Client: The target is a cyclic nucleotide-binding domain-containing protein from Bacteroidota, and the binder is an 88-residue minibinder.

Target sequence: MSEKISPIINSVASISSKSMAKIQDLVQYINLEKGELLTEVGQRNNLEYFVIQGVCKSFLYNPEGDEVSLSFFMSNSIVSPYTTRIKDGKSILNIRSLTNVEVAAINAEKFEQLMIDDIEIRHFGNSALRNELMGKVQKEIGLASLLGKNRLQNLRTQYPNIENLIPHSDIASYLGMTTISLSRLRSQS

Starting binder sequence: SGEWIDKKFKNAEEVVEYLRDKGAMAHPLPPVNINGKNLIIVIAFSEKGYGIYVFDLDTGELLKVSLEDLFEDYKISPEELFELIKNS

Here is the predicted structure of the unmutated complex.
Amino acid sequence: MSEKISPIINSVASISSKSMAKIQDLVQYINLEKGELLTEVGQRNNLEYFVIQGVCKSFLYNPEGDEVSLSFFMSNSIVSPYTTRIKDGKSILNIRSLTNVEVAAINAEKFEQLMIDDIEIRHFGNSALRNELMGKVQKEIGLASLLGKNRLQNLRTQYPNIENLIPHSDIASYLGMTTISLSRLRSQS
Amino acid sequence: SGEWIDKKFKNAEEVVEYLRDKGAMAHPLPPVNINGKNLIIVIAFSEKGYGIYVFDLDTGELLKVSLEDLFEDYKISPEELFELIKNS
Repeated sequence: MSEKISPIINSVASISSKSMAKIQDLVQYINLEKGELLTEVGQRNNLEYFVIQGVCKSFLYNPEGDEVSLSFFMSNSIVSPYTTRIKDGKSILNIRSLTNVEVAAINAEKFEQLMIDDIEIRHFGNSALRNELMGKVQKEIGLASLLGKNRLQNLRTQYPNIENLIPHSDIASYLGMTTISLSRLRSQS
Repeated sequence: SGEWIDKKFKNAEEVVEYLRDKGAMAHPLPPVNINGKNLIIVIAFSEKGYGIYVFDLDTGELLKVSLEDLFEDYKISPEELFELIKNS
């Protein structure tokens, strides 16, 4: 039996094999075709997700109706924990696959009960939430205080090889720049 | 400057609950003393994006600020903010 979520969880917090098995018992695997929505703003959602293989993005629409990229979720990552059900069980984010994607999904209420019952799982869940908030603040700091070339360098560190995996328009949106500006910055390195 | 919240709070836990009731993920950072004031910065994320709030422990007042206001008016560097997040 493949334990595809174990390295993802252990990258956030060390938990015992006994605790890991409790989480694994909740997992269902789902395949998404490129372009499919995993969830959208206002949609009721009772699942939390791990990306096993592929790339997703979270995004919102601006007033002009354009997609504004907020985060990417590459292979072996956790998809925006809690935010997909935070408003009375409804998502505050849109999440779309940018490639063909395999996700692991777990029932959120059962996972929350595991956090209540198991201190190691609680530690993992709280750490995942803190990491999500840290990432959002760090990106916003970059948008407010860094040059575009430095934001591109930070993206490359955070999302290795992503420029070869997804459309550059999604990357440019994430970096707060035009595709022309992104093209210029990429040609300089 | 920022937008004052028309409510006073006893502690950071009440601030976090208030923000969570409005549909935000919220997390308080460790207390800091800035310009003689005892403050807690609270980071939030909601359907409107992220939000930054400054809670005054002595007055019970809560102010919503931009990231730029935080850097310029409170003189917190991006590195200091990152360290506060890491220590939370």

How does the starting design sit on the target?

Consultant: The prediction cannot place it reliably, so its contacts are uncertain. All structures and outcomes here are computed rather than measured.

Client: What does Leu81→Ala do, in the binder's third helix?

Consultant: Leu81 has no dependable target partner, and the design scores below the start. Its placement stays uncertain, so contacts cannot explain the drop.

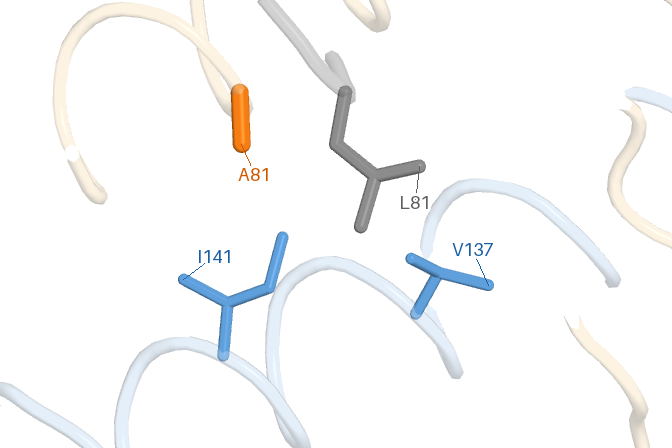
Leu81→Ala near target Val137 and Ile141, with the old side chain gray, the new one orange and target residues blue. Throughout, dashed lines are the polar contacts of just the one model drawn; the text counts only contacts that most of the models share.

Client: And Ser88→Tyr, at the binder's tail?

Consultant: What this loop serine touches is unknown. With tyrosine the modelled interface deteriorates, and there is still no trustworthy pose to interpret.

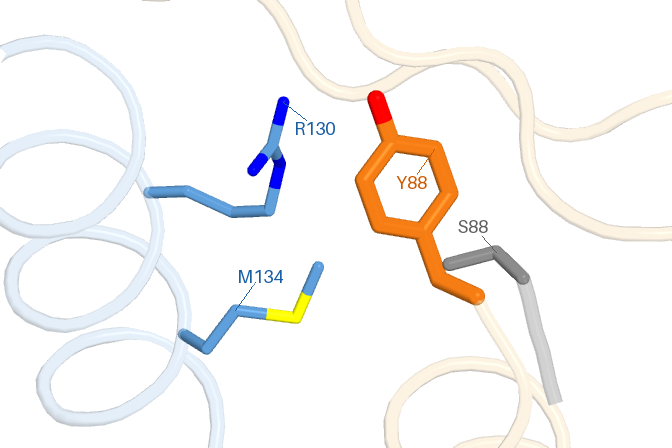
Ser88→Tyr near target Arg130 and Met134, with the old binder laid onto the new pose.

Client: Glu68→Lys reverses a charge in the binder's second helix. What follows?

Consultant: Glu68 likewise has no assignable partner. The design scores about level with the start and remains poorly placed, so glutamate stays.

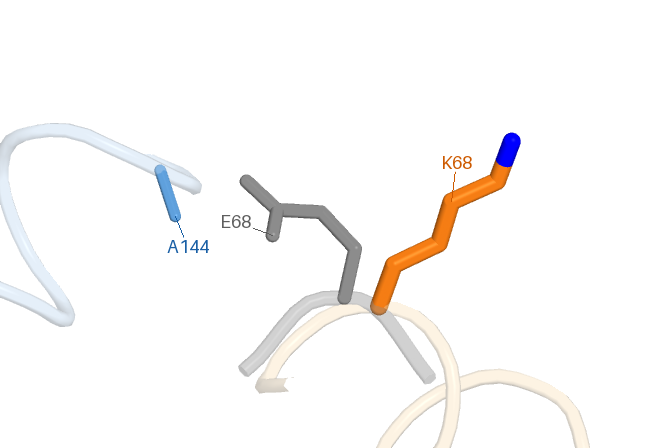
Glu68→Lys, shown with target Ala144.

Client: What about Ser88→Gln?

Consultant: Replacing the same unplaced serine with glutamine gives a design inferior by the score. The pose is too uncertain to say why, and the start remains the running best.

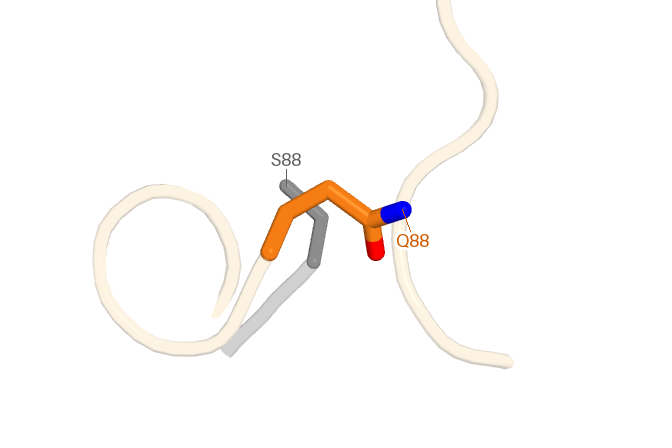
Ser88→Gln, with the old binder laid onto the new pose and no target residue close enough to draw.

Client: How does Tyr50→Leu fare, in the binder's fourth strand?

Consultant: Tyr50 has no reliable contacts to compare. The modelled interface improves greatly, and this design becomes the running best. Leu50 rests against Val137 and Glu140 on a target helix. Leucine probably fits against the valine and the carbon stem of the glutamate, where the longer, hydroxyl-tipped tyrosine may be hard to accommodate.

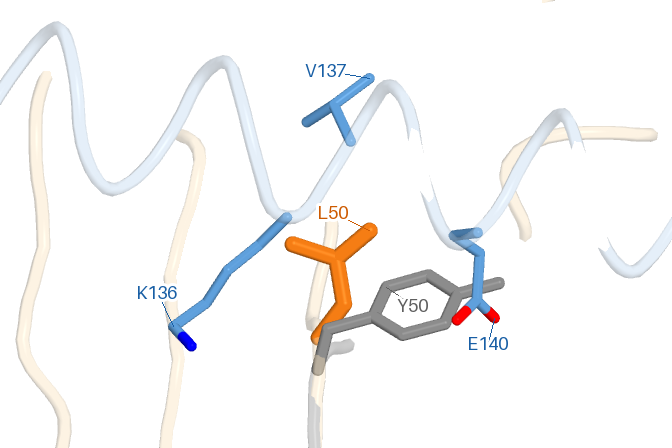
Tyr50→Leu beside target Lys136, Val137 and Glu140.

Client: With Leu50 carried forward, what does Arg20→Asn do?

Consultant: Arg20, in the binder's first helix, leans on target Tyr82. The design scores below the running best. Asn20 holds no lasting target contact, plausibly because it is too short to reach the ring. Binder Leu67 picks up target Ile141, but binder Phe82 and Ile85 lose target Val137 and Arg130, respectively.

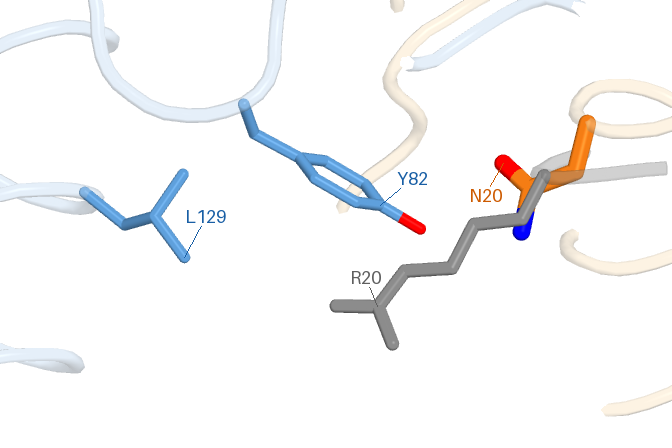
Arg20→Asn, shown with target Tyr82 and Leu129.

Client: And Phe82→Thr, in the binder's third helix?

Consultant: Phe82 lies against target Val137, Gln138 and Ile141. The modelled interface is about unchanged, so phenylalanine stays. Thr82 hydrogen-bonds to Gln138, while binder Ile43 meets Val137 and binder Leu67 and Pro78 meet Ile141. These gains may offset the loss of the ring.

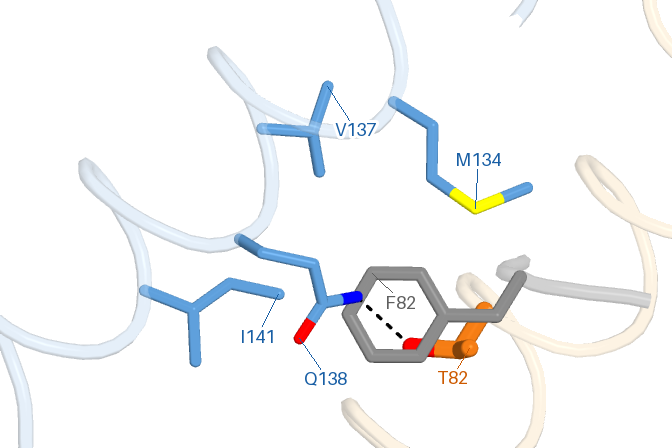
Phe82→Thr among target Met134, Val137, Gln138 and Ile141.

Client: What happens with Ile85→Val, a turn farther along?

Consultant: Ile85 touches target Arg130 and Met134. Against the running best, the modelled interface deteriorates. Val85 keeps only Met134, and contacts elsewhere shift both ways. The smaller side chain probably underfills this spot.

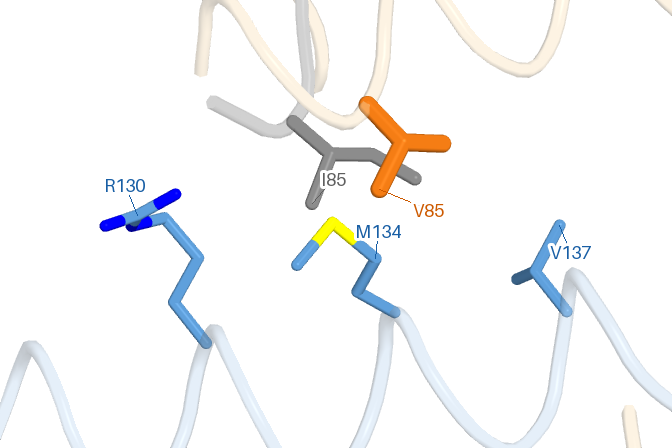
Ile85→Val beside target Arg130, Met134 and Val137.

Client: What about His27→Ala, in the binder's first strand?

Consultant: His27 sits against target Leu133. The alanine design is inferior by the score. Ala27 only grazes target Arg130 and Leu133, with mixed changes elsewhere, suggesting that a methyl group cannot cover the surface the ring does.

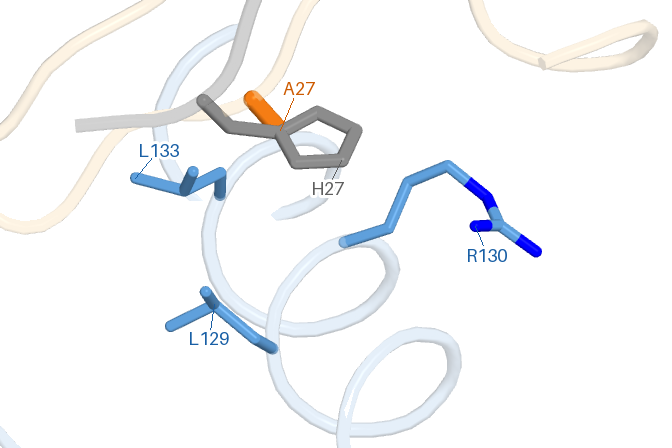
His27→Ala near target Leu129, Arg130 and Leu133.

Client: And Met25→Phe, on that same strand?

Consultant: Met25 nestles among target Tyr82, Thr83, Leu129 and Leu133. The design scores roughly even with the running best, and methionine is retained. Phe25 keeps Tyr82 and Leu129 but trades the others for target Ile86, apparently one hydrophobic fit for a comparable one.

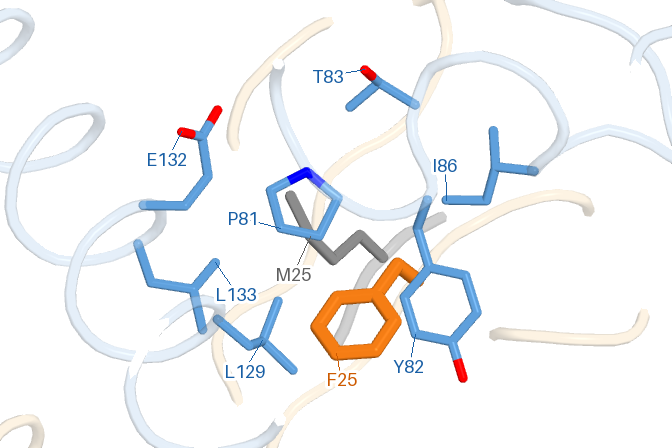
Met25→Phe among target residues including Tyr82, Thr83, Ile86, Leu129 and Leu133.

Client: How does the binder respond to Phe82→Ile?

Consultant: The ring being replaced contacts target Val137, Gln138 and Ile141. This design is superior by the score and becomes the running best. Ile82 meets target Met134 and Gln138. Binder Ile43 and Leu81 gain Val137, and binder Pro78 gains Ile141, though binder Ile85 loses target Arg130. A compact branched residue may let its neighbors settle closer. Since threonine is also branched yet only ties, isoleucine's larger nonpolar surface probably matters too.

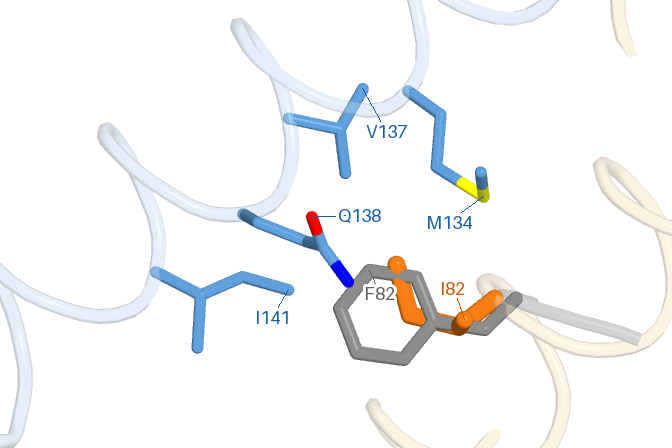
Phe82→Ile among target Met134, Val137, Gln138 and Ile141.

Client: On top of Tyr50→Leu + Phe82→Ile, what does Leu50→Glu do?

Consultant: Leu50 presses against target Val137 and Glu140. The modelled interface deteriorates sharply. Glu50 loses Val137 and still touches Glu140, bringing two negative charges together, and the third helix's contacts rearrange. Repulsion and lost hydrophobic contact are the likely causes. Leucine stays.

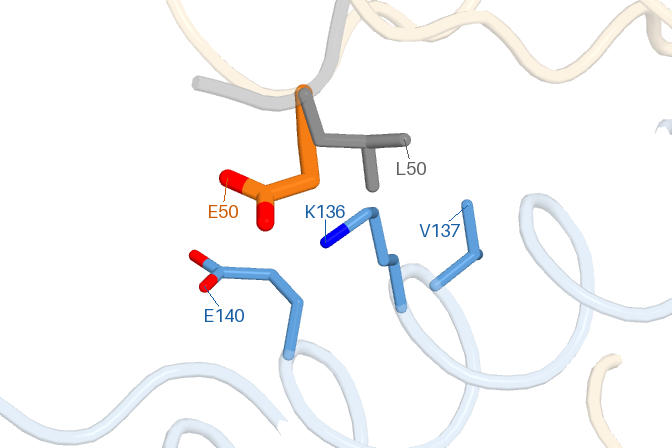
Leu50→Glu beside target Lys136, Val137 and Glu140.

Client: What about Ile85→Phe?

Consultant: In the running best, Ile85 touches target Met134 and Val137. The substitution scores above that design and is carried forward. Phe85 keeps both partners and adds target Leu133, although binder Lys86 loses Met134. The ring seems to cover more of the helix's hydrophobic face.

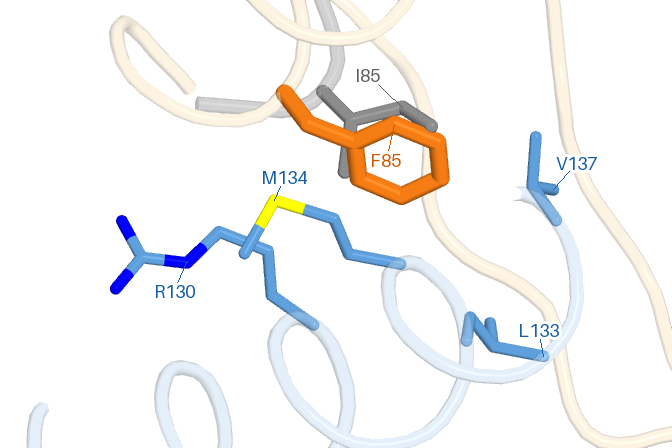
Ile85→Phe facing target Arg130, Leu133, Met134 and Val137.

Client: And Phe85→Trp?

Consultant: Phe85 spans target Leu133, Met134 and Val137. With tryptophan, the design scores far below the running best. Trp85 keeps those partners and reaches target Arg130, but binder Ile43 loses Leu133 and binder Ile82 loses Met134. The bulkier ring may push its neighbors away from the target.

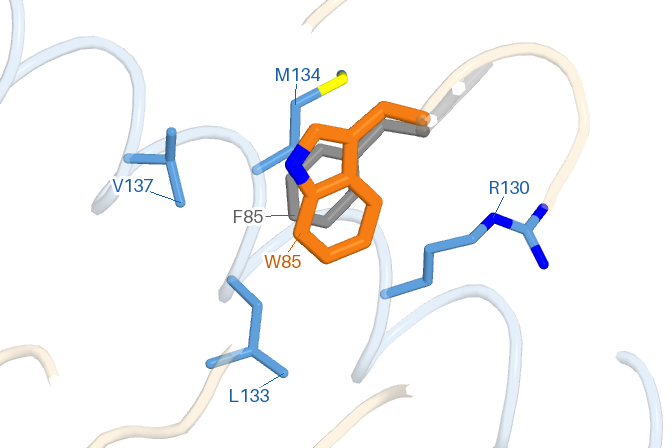
Phe85→Trp facing target Arg130, Leu133, Met134 and Val137.

Client: What does Asp73→Glu do, in the binder's second helix?

Consultant: Asp73 makes no persistent contact with the target. The modelled interface holds about steady, and aspartate stays. Glu73 finds no regular partner either, which probably explains why this conservative substitution matters little.

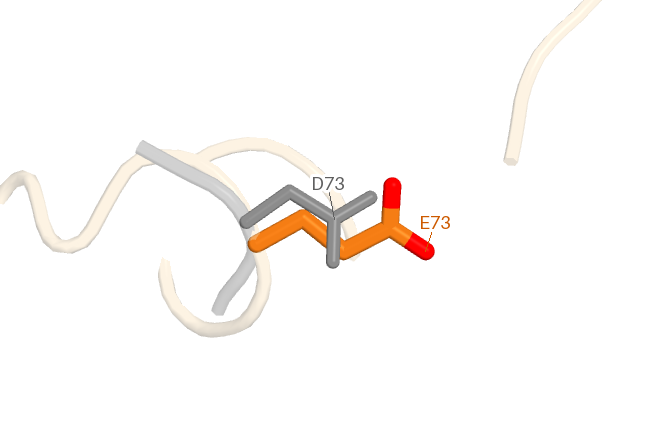
Asp73→Glu, with no target residue close enough to draw.

Client: Which design is best overall?

Consultant: The one carrying Tyr50→Leu + Phe82→Ile + Ile85→Phe. It scores far above the start, and its interface is predicted with confidence.

Its sequence: SGEWIDKKFKNAEEVVEYLRDKGAMAHPLPPVNINGKNLIIVIAFSEKGLGIYVFDLDTGELLKVSLEDLFEDYKISPEELIELFKNS

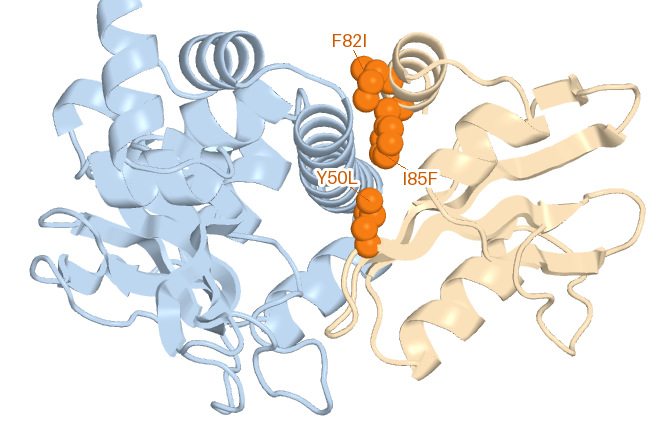
The whole final complex, with the target pale blue, the binder pale orange and the side chains that differ from the start as orange spheres.

Client: So what does this target want from a binder?

Consultant: The predictions favor well-fitted hydrophobic cover for the target's helical Leu133, Met134, Val137 and Ile141. On the binder, that means leucine at 50, a compact nonpolar isoleucine at 82 and phenylalanine at 85, supported by Ile43, Leu67, Phe71, Pro78 and Leu81.

Toward the target's loops, binder position 25 accepts methionine or phenylalanine. Binder Phe45 lies against target Thr83, Ile92 and Leu93, and binder Glu47 forms a salt bridge with target Lys87, though no substitution tests either.

The predictions disfavor tyrosine or a negative charge at binder position 50, next to target Glu140, and both the small valine and the bulky tryptophan at 85. They also favor keeping the binder's Arg20, His27 and Leu81 over the shorter replacements tried, and Ser88 over tyrosine or glutamine, although the comparisons at 81 and 88 come from designs without a reliable pose.